The target is cob(I)yrinic acid a,c-diamide adenosyltransferase from Clostridia, possibly a single domain of it.

Target sequence: MQNGLIHIYTGEGKGKTTAAFGLAMRMSGRGRKLVWTSFLKDFDSGEFMHALPFPVERGVPVTKFWFLMTDEEKEAIRTEHRARLLGLFERAAREDLDALFLDETLGSLSVGALCEQDVLDCLKNKPEKLEVILTGRAPSQALMDAADYVSELRPLKHPYEKGVPAREGIEF

Starting minibinder sequence: VKKFSHKKFKKLEKLVLKAFEELLKLSDLDPKYIEKKAEQILEFLKNGGSDKEKFEEQLKNYSPKTRKKLRSLYDYFLKQ

Predicted complex (target, then binder):
């Protein structure tokens, strides 16, 4: 069995989650078993409105800015996120999964909703065949070193100067 | 008709800047787009932000997710 690799979709540009989702659809289309999760998200974007060909592990909806949360609210989220992260790697071993998609892991690390050492330990101890895909901005050097693929989306052009707002079906 | 006082607006300005800093970390949106949006909403809040109905109109410029968070921030600020 070929070793599974670690992917990061990062960068300042639009499309990180969309690119990862496209890979999930490709893998699922080839009969690969995968699970998708997103951290610090309420799953309102259009792709989650489908009956998907893979399970999505949803957490508690996050509907306020992290910095406005009380210490109790933050700790509840940290506890849930850590349990879900660890549980998904356990599930990957138990169910012999081909891939895990961990959307917004990097952003969640940057605000402190996830612990980086927990992520690094999971990657180090993952099943050999398991592909792992992370998304978000500004990966640490440790995560950059752990990854096999790093893809950067750059914001080369955007219609913000023309006043174009966020549009349903495009940005969400 | 009524504006926030200068002191009250400066407190709100700090909260809004933190909100947009968080959006830069957590969203898939273009950083210059986020910066432009921050400028726009701060200008609105400086000149007419105490009018909640007009604030709700400003929220239409944002995704539903961001609207919910900005509304939560505005309501938090009003309780202070």
């Amino acid at each position: 069995m070929q070793n599974g690799l670690i992917h990061i979709y990062t960068g300042e540009g639009k499309g990180k989650t969309t690119a990862a989702f496209g890979l999930a659809m490709r893998m699922s289309g080839r009969g690969r078993k995968l699970v998708w999760t997103s951290f610090l998200k309420d799953f309102d974007s259009g792709e989650f409105m489908h009956a998907l060909p893979f399970p999505v592990e949803r957490g508690v909806p996050v509907t306020k800015f992290w910095f406005l949360m009380t210490d109790e609210e933050k700790e509840a989220i940290r506890t849930e996120h850590r349990a879900r992260l660890l549980g998904l790697f356990e599930r990957a071993a138990r169910e012999d999964l081909d891939a895990l998609f961990l959307d917004e892991t990097l952003g969640s690390l940057s605000v402190g909703a996830l612990c980086e050492q927990d992520v690094l330990d999971c990657l180090k101890n993952k099943p050999e065949k398991l592909e792992v895909i992370l998304t978000g901005r500004a990966p640490s050097q440790a995560l950059m070193d752990a990854a096999d693929y790093v893809s950067e989306l750059r914001p080369l052009k955007h219609p913000y100067e023309k006043g174009v707002p966020a549009r349903e079906g495009i940005e969400f | 008709v009524k504006k926030f006082s200068h002191k009250k607006f400066k407190k709100l300005e700090k909260l809004v800047l933190k909100a947009f800093e968080e959006l830069l970390k957590l969203s898939d949106l273009d950083p210059k787009y986020i910066e432009k949006k921050a400028e726009q909403i701060l200008e609105f809040l400086k000149n007419g932000g105490s009018d909640k109905e007009k604030f709700e109109e400003q929220l239409k410029n944002y995704s539903p997710k961001t609207r919910k968070k900005l509304r939560s921030l505005y309501d938090y600020f009003l309780k202070q």

All structures and effects on binding described here are computed, not measured.

The first design makes the change p.Lys18Arg in the binder's helix 1, where the lysine packs against target Phe67. Compared with the starting binder, which serves as the reference, it is predicted to be neutral and is not kept. Arginine makes the same contact, probably because either long side chain can lie along the ring.

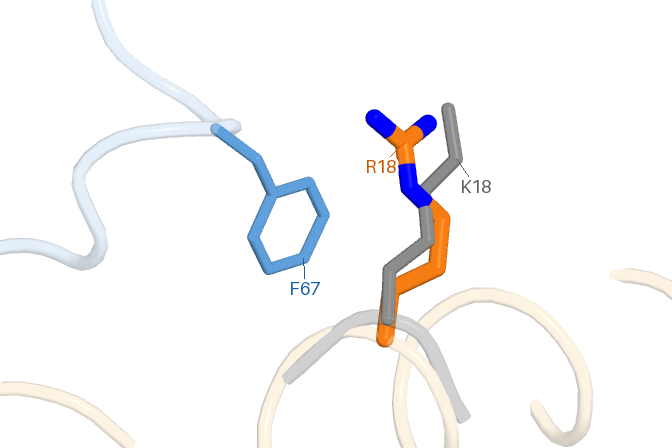
p.Lys18Arg beside target Phe67, with the old side chain gray, the new one orange and target residues blue. Dashes in these pictures mark polar contacts in a single prediction; the discussion ignores those that don't recur across predictions.

In helix 4, p.Pro64Lys and p.Lys69Ala replace a proline resting on target Phe172 and a lysine lying against target Lys64 and Phe65. Predicted affinity is lower. The binder's new Lys64 only grazes target Asp44, Ala69 keeps just Phe65, and binder Leu70 and Leu73 lose Phe65. Thinner coverage of that ring may matter, but neither change is isolated here.

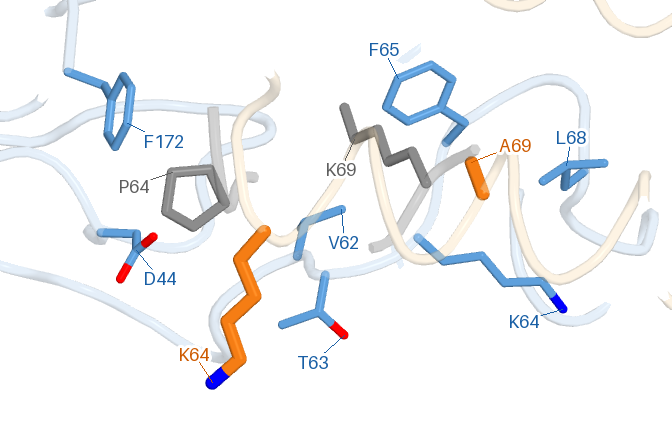
p.Pro64Lys and p.Lys69Ala with target Asp44, Lys64, Phe65 and Phe172.

The change p.Leu73Ala shortens a helix 4 residue that touches target Phe65, Phe67 and Leu68. Computed binding goes down sharply. Alanine reaches only Phe65, suggesting that this hydrophobic patch needs a larger side chain to cover it.

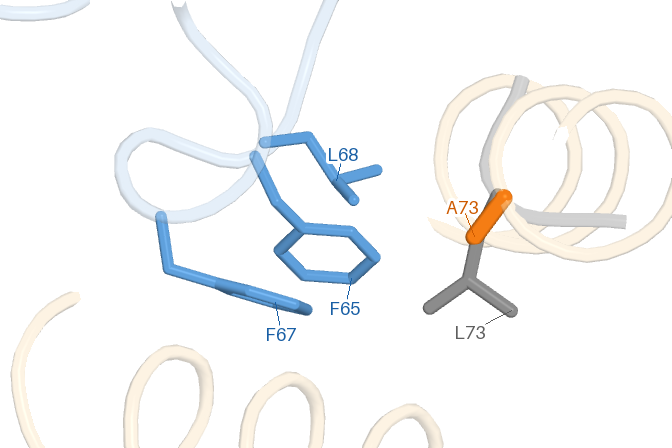
p.Leu73Ala with target Phe65, Phe67 and Leu68.

Next, p.Glu22Leu is paired with p.Tyr76Val. Binder Glu22, in helix 1, packs against target Phe65 and Trp66 and hydrogen-bonds to the backbone of Trp66 and Phe67, while binder Tyr76 rests on target Leu68. The pair is expected to reduce affinity greatly, and the binder cannot be placed reliably. Leucine's side chain cannot form those hydrogen bonds, though the smaller valine could also contribute.

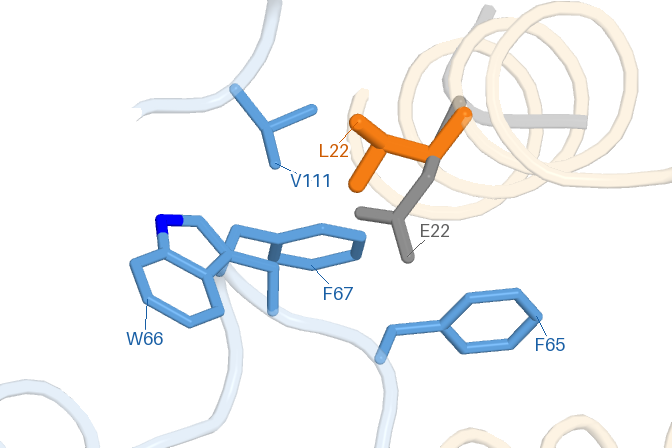
p.Glu22Leu with target Phe65, Trp66 and Phe67.

Another design combines p.Glu22Asp, at the same glutamate, with p.Leu29Phe, at a loop residue that touches target Glu171 and bonds through its backbone to target Arg137. Predicted affinity is far lower, again without a trustworthy binding geometry. Aspartate may be too short, but its effect cannot be separated from the phenylalanine's.

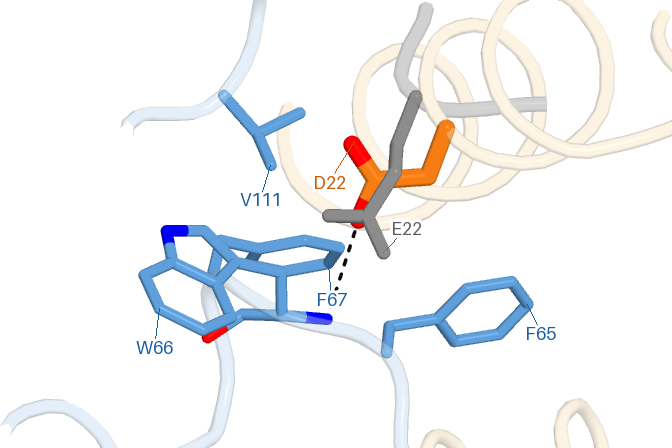
p.Glu22Asp with target Phe65, Trp66 and Phe67.

On its own, p.Glu22Lys reverses the charge facing the backbone of target Trp66 and Phe67. It is predicted to be strongly deleterious, and the binder's placement is uncertain. Backbone NH groups need a hydrogen-bond acceptor, so a likely reason is that lysine's side chain can only donate.

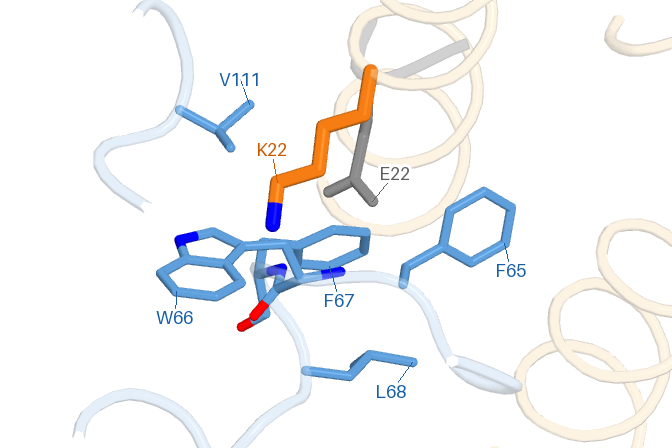
p.Glu22Lys laid onto the earlier design's pose, with target Phe65, Trp66 and Phe67.

The changes p.Leu26Glu and p.Lys32Leu replace a helix 1 leucine that meets target Leu40, Gly107 and Val111, and a helix 2 lysine on target Tyr160. Computed binding goes down steeply. Glu26 loses that packing and merely brushes target Glu104, whereas Leu32 keeps Tyr160 and adds target His158. An acid in a largely nonpolar site, near another acid, is the likelier cause, though it is not tested alone.

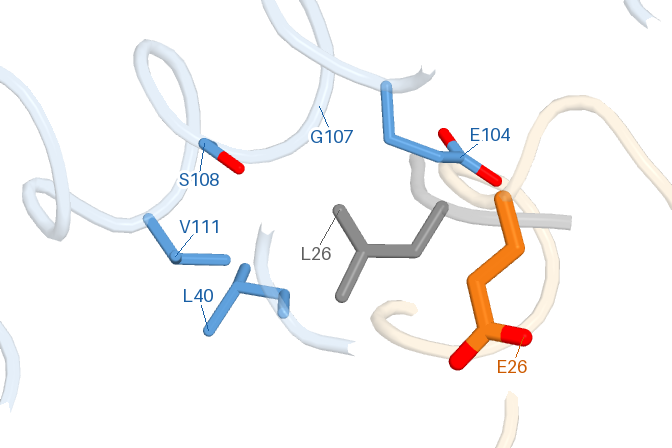
p.Leu26Glu with target Leu40, Glu104, Gly107 and Val111.

With p.Lys65His, the design replaces a helix 4 lysine that sits close to the like charge of target Lys41. This is expected to enhance affinity, and the design becomes the reference. Histidine packs against target Lys41 and Asp42 and hydrogen-bonds to Asp42, although binder Leu73 loses target Phe67. A mostly uncharged ring probably relieves repulsion while supplying a polar partner.

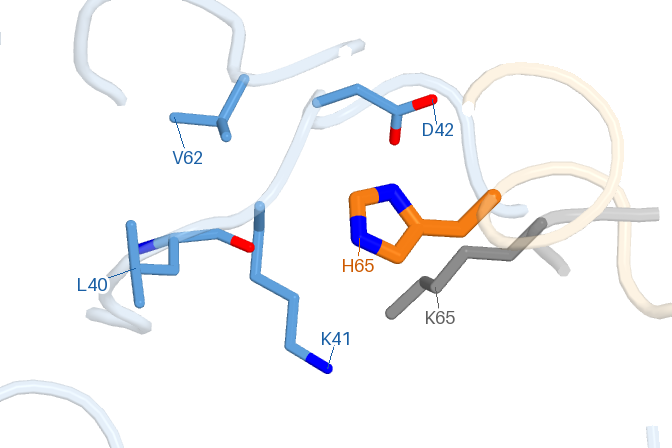
p.Lys65His with target Leu40, Lys41 and Asp42.

With His65 in place, p.Pro64Lys is tried alone, at a proline that now has no consistent target contact. Predicted affinity is lower. Lysine finds no lasting partner either, so its contacts do not explain the result. Proline may help shape the start of helix 4.

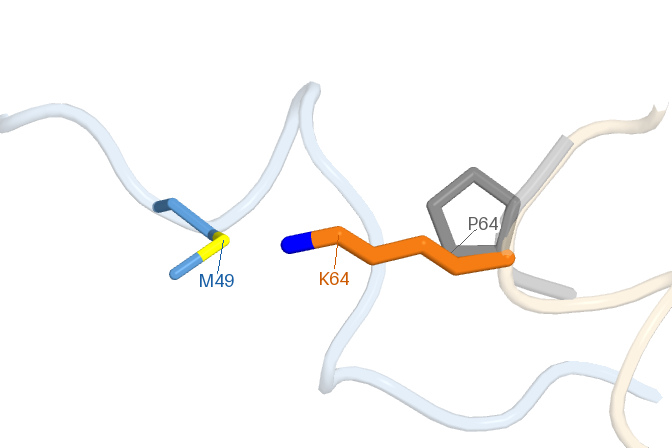
p.Pro64Lys with target Met49.

In helix 1, p.Lys25Tyr replaces a lysine that only skims target Gly107, Ser110, Val111 and Arg137. The change is predicted to be deleterious. Tyrosine settles against Ser110, so the contacts offer no clear reason for the loss.

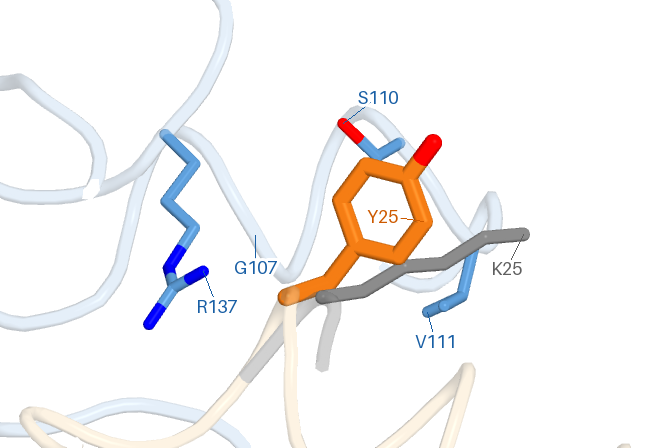
p.Lys25Tyr with target Gly107, Ser110, Val111 and Arg137.

Applied singly, p.Glu22Asp shortens the acid that bonds to the backbone of target Trp66 and Phe67. Computed binding goes down markedly. Aspartate retains the Trp66 bond and the packing on target Phe65, but loses the Phe67 bond and the packing on Trp66. The site appears to need glutamate's reach as well as its charge.

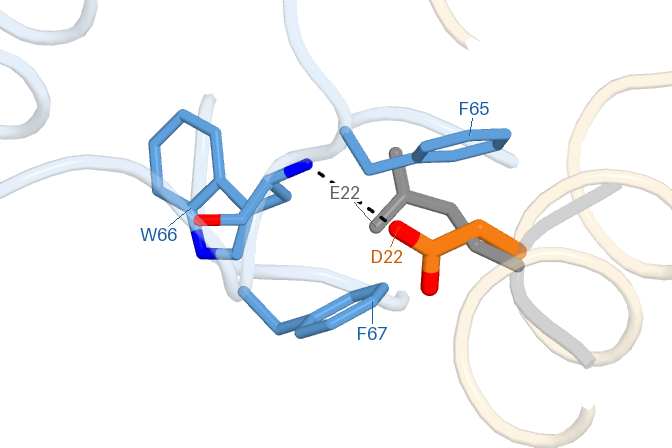
p.Glu22Asp with target Phe65, Trp66 and Phe67.

Together, p.Lys18Ser and p.Asp30Thr alter the lysine on target Phe67 and a loop aspartate on target His158. They are expected to reduce affinity. Both contacts survive, and Thr30 adds target Pro155. Serine's smaller surface or the loss of aspartate's charge could be responsible, but this design cannot distinguish them.

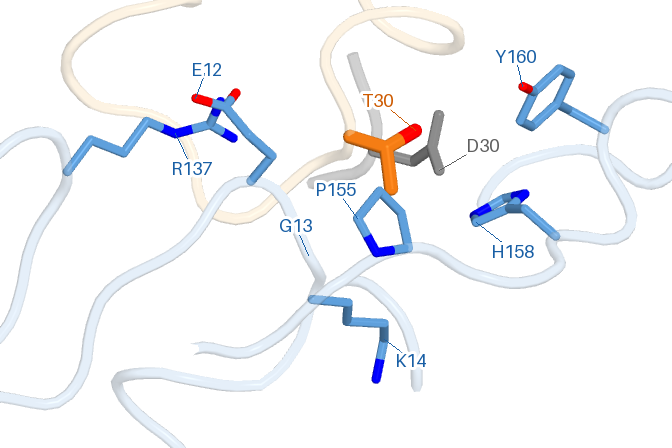
p.Asp30Thr with target Lys14, Pro155 and His158.

The next design carries p.Asp28Glu and p.Tyr33Asp. Binder Asp28, in the loop, lies against target Lys14, Gly15 and Lys16, bonding to the backbone of the latter two and forming a salt bridge with Lys16. Binder Tyr33, in helix 2, touches target His158. Predicted affinity is higher, and this becomes the reference. Glu28 holds no stable contact, while Asp33 stays on His158. Binder Ser27 now hydrogen-bonds to target Lys16, binder Lys32 gains target Pro155, and the backbone bonds from binder Ser27 and Leu29 to target Arg137 disappear. The loop may have settled more favorably, but neither change can be credited alone.

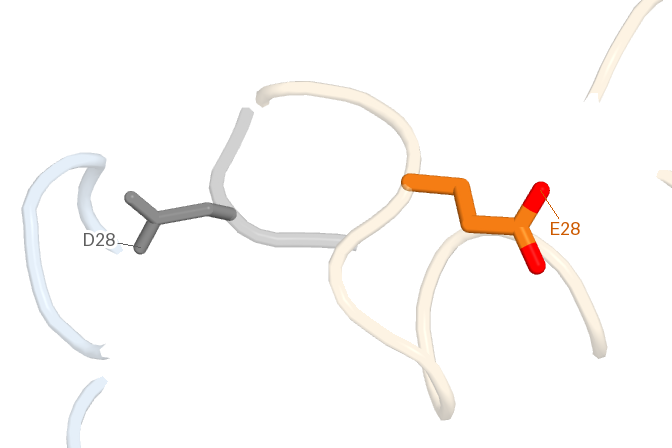
p.Asp28Glu with the old binder laid onto the new pose and no target residue near enough to draw.

On this background, p.Leu23Val modifies a helix 1 residue packed against target Phe65. Computed binding goes down. Valine still touches the ring, but its shorter, β-branched side chain may fit less snugly and suit the helix less well.

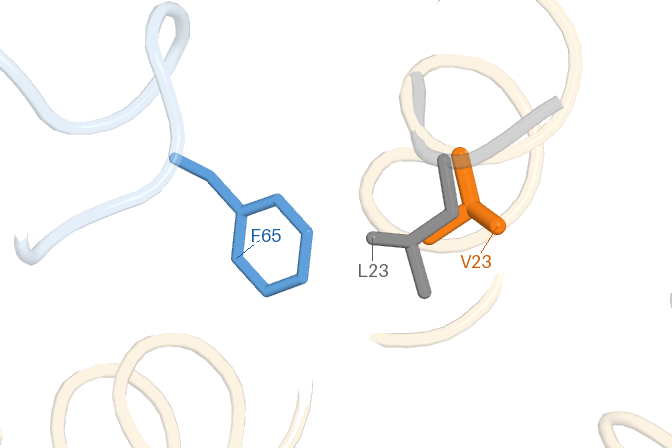
p.Leu23Val beside target Phe65.

In helix 4, p.Lys68Glu reverses the charge of a residue salt-bridged to target Asp42 and Asp44. Predicted affinity is lower. Glutamate loses both bridges and rests on target Thr63 instead, consistent with repulsion from the acidic loop.

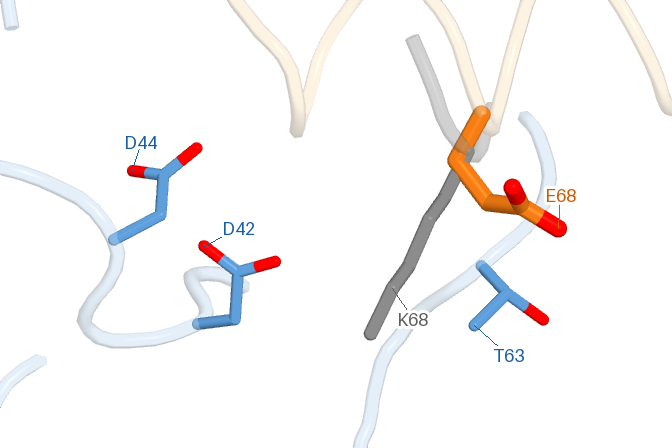
p.Lys68Glu with target Asp42, Asp44 and Thr63.

Here p.Lys18Arg, at the contact with target Phe67, accompanies p.Lys32Glu, at a lysine now running along target Pro155, Leu156, Lys157 and His158. The combination is predicted to be deleterious. Arg18 keeps Phe67, while Glu32 trades Leu156 and Lys157 for target Tyr160, and binder Asp33 loses His158. Since Arg18 appeared neutral on the starting binder, Glu32 is the more probable cause.

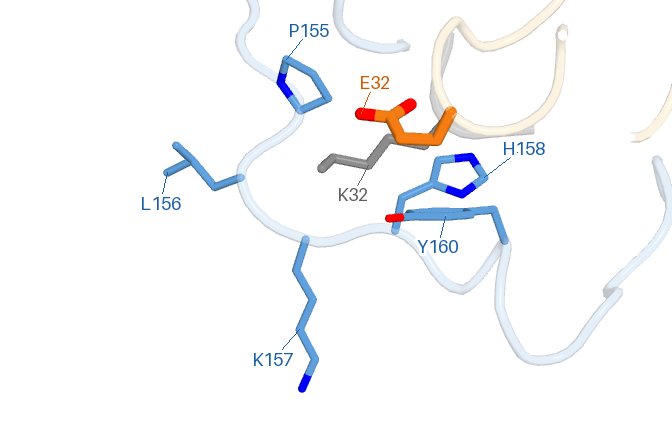
p.Lys32Glu with target Pro155, Leu156, Lys157, His158 and Tyr160.

The change p.Tyr62Arg affects a binder loop residue in marginal contact with target Phe172. It is expected to reduce affinity substantially. Arginine only skirts target Ala166 and Phe172, which does little to explain so large an effect. Tyrosine may instead support the binder's own fold.

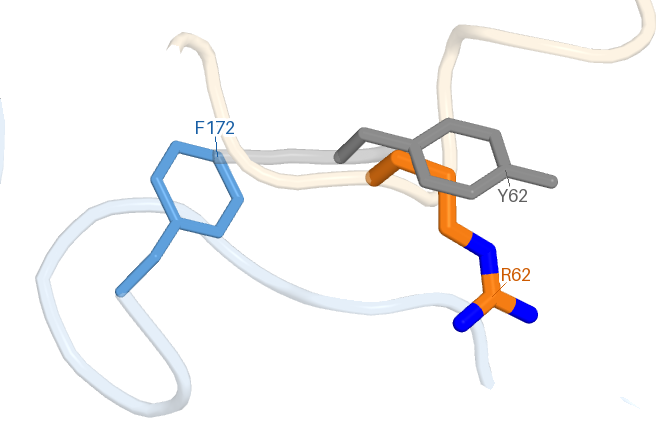
p.Tyr62Arg beside target Phe172.

In helix 1, p.Ala19Val enlarges a residue that sits against target Phe65 and Phe67. Predicted affinity is much lower. Valine touches the same rings, so its extra bulk probably crowds a space that alanine already fills.

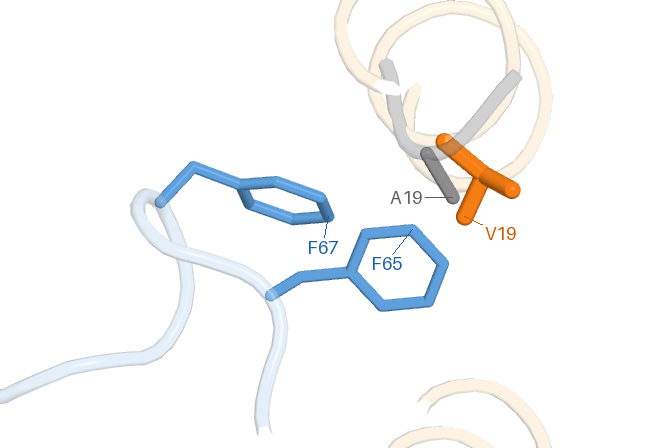
p.Ala19Val with target Phe65 and Phe67.

The best design overall carries p.Asp28Glu, p.Tyr33Asp and p.Lys65His. Its predicted affinity is higher than the starting binder's, and its interface is modelled with confidence.

Final sequence: VKKFSHKKFKKLEKLVLKAFEELLKLSELDPKDIEKKAEQILEFLKNGGSDKEKFEEQLKNYSPHTRKKLRSLYDYFLKQ

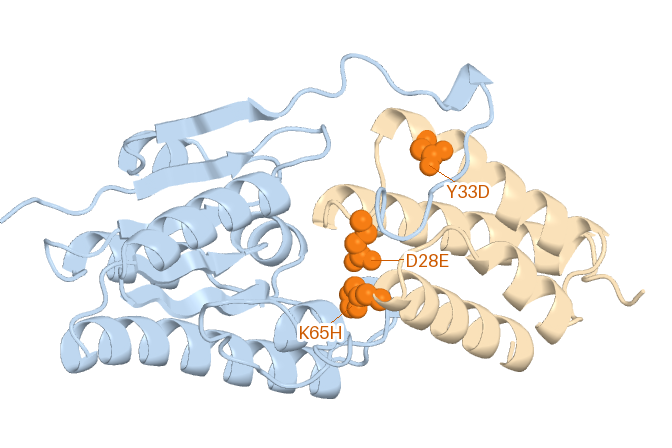
The final complex, with the target pale blue, the binder pale orange and side chains that differ from the start as orange spheres.

The predictions favor, above all, a close fit around the target's stretch from Phe65 to Leu68. On the binder, this means glutamate at 22 to bond to the target backbone, a small alanine at 19, and leucines at 23 and 73 to cover the nonpolar surface. Position 18 appears to accept lysine or arginine. Leucine at 26 seems suited to the site by target Leu40 and Gly107, though that evidence comes from a paired change.

Along the target's charged loop from Lys41 to Asp44, the predictions favor histidine at binder position 65 and a positive lysine at 68. Glu28 and Asp33 are supported only as a pair, and Lys32 is probably worth keeping against target Pro155 to His158.

The changes to avoid, by the same predictions, are shortening or reversing the charge of binder Glu22, enlarging Ala19, trimming Leu23 or Leu73, and placing an acid at 68 or, less certainly, at 26 or 32. Binder Lys25, Tyr62 and Pro64 also warrant caution: they have little contact with the target, yet the replacement tried at each lowers predicted affinity.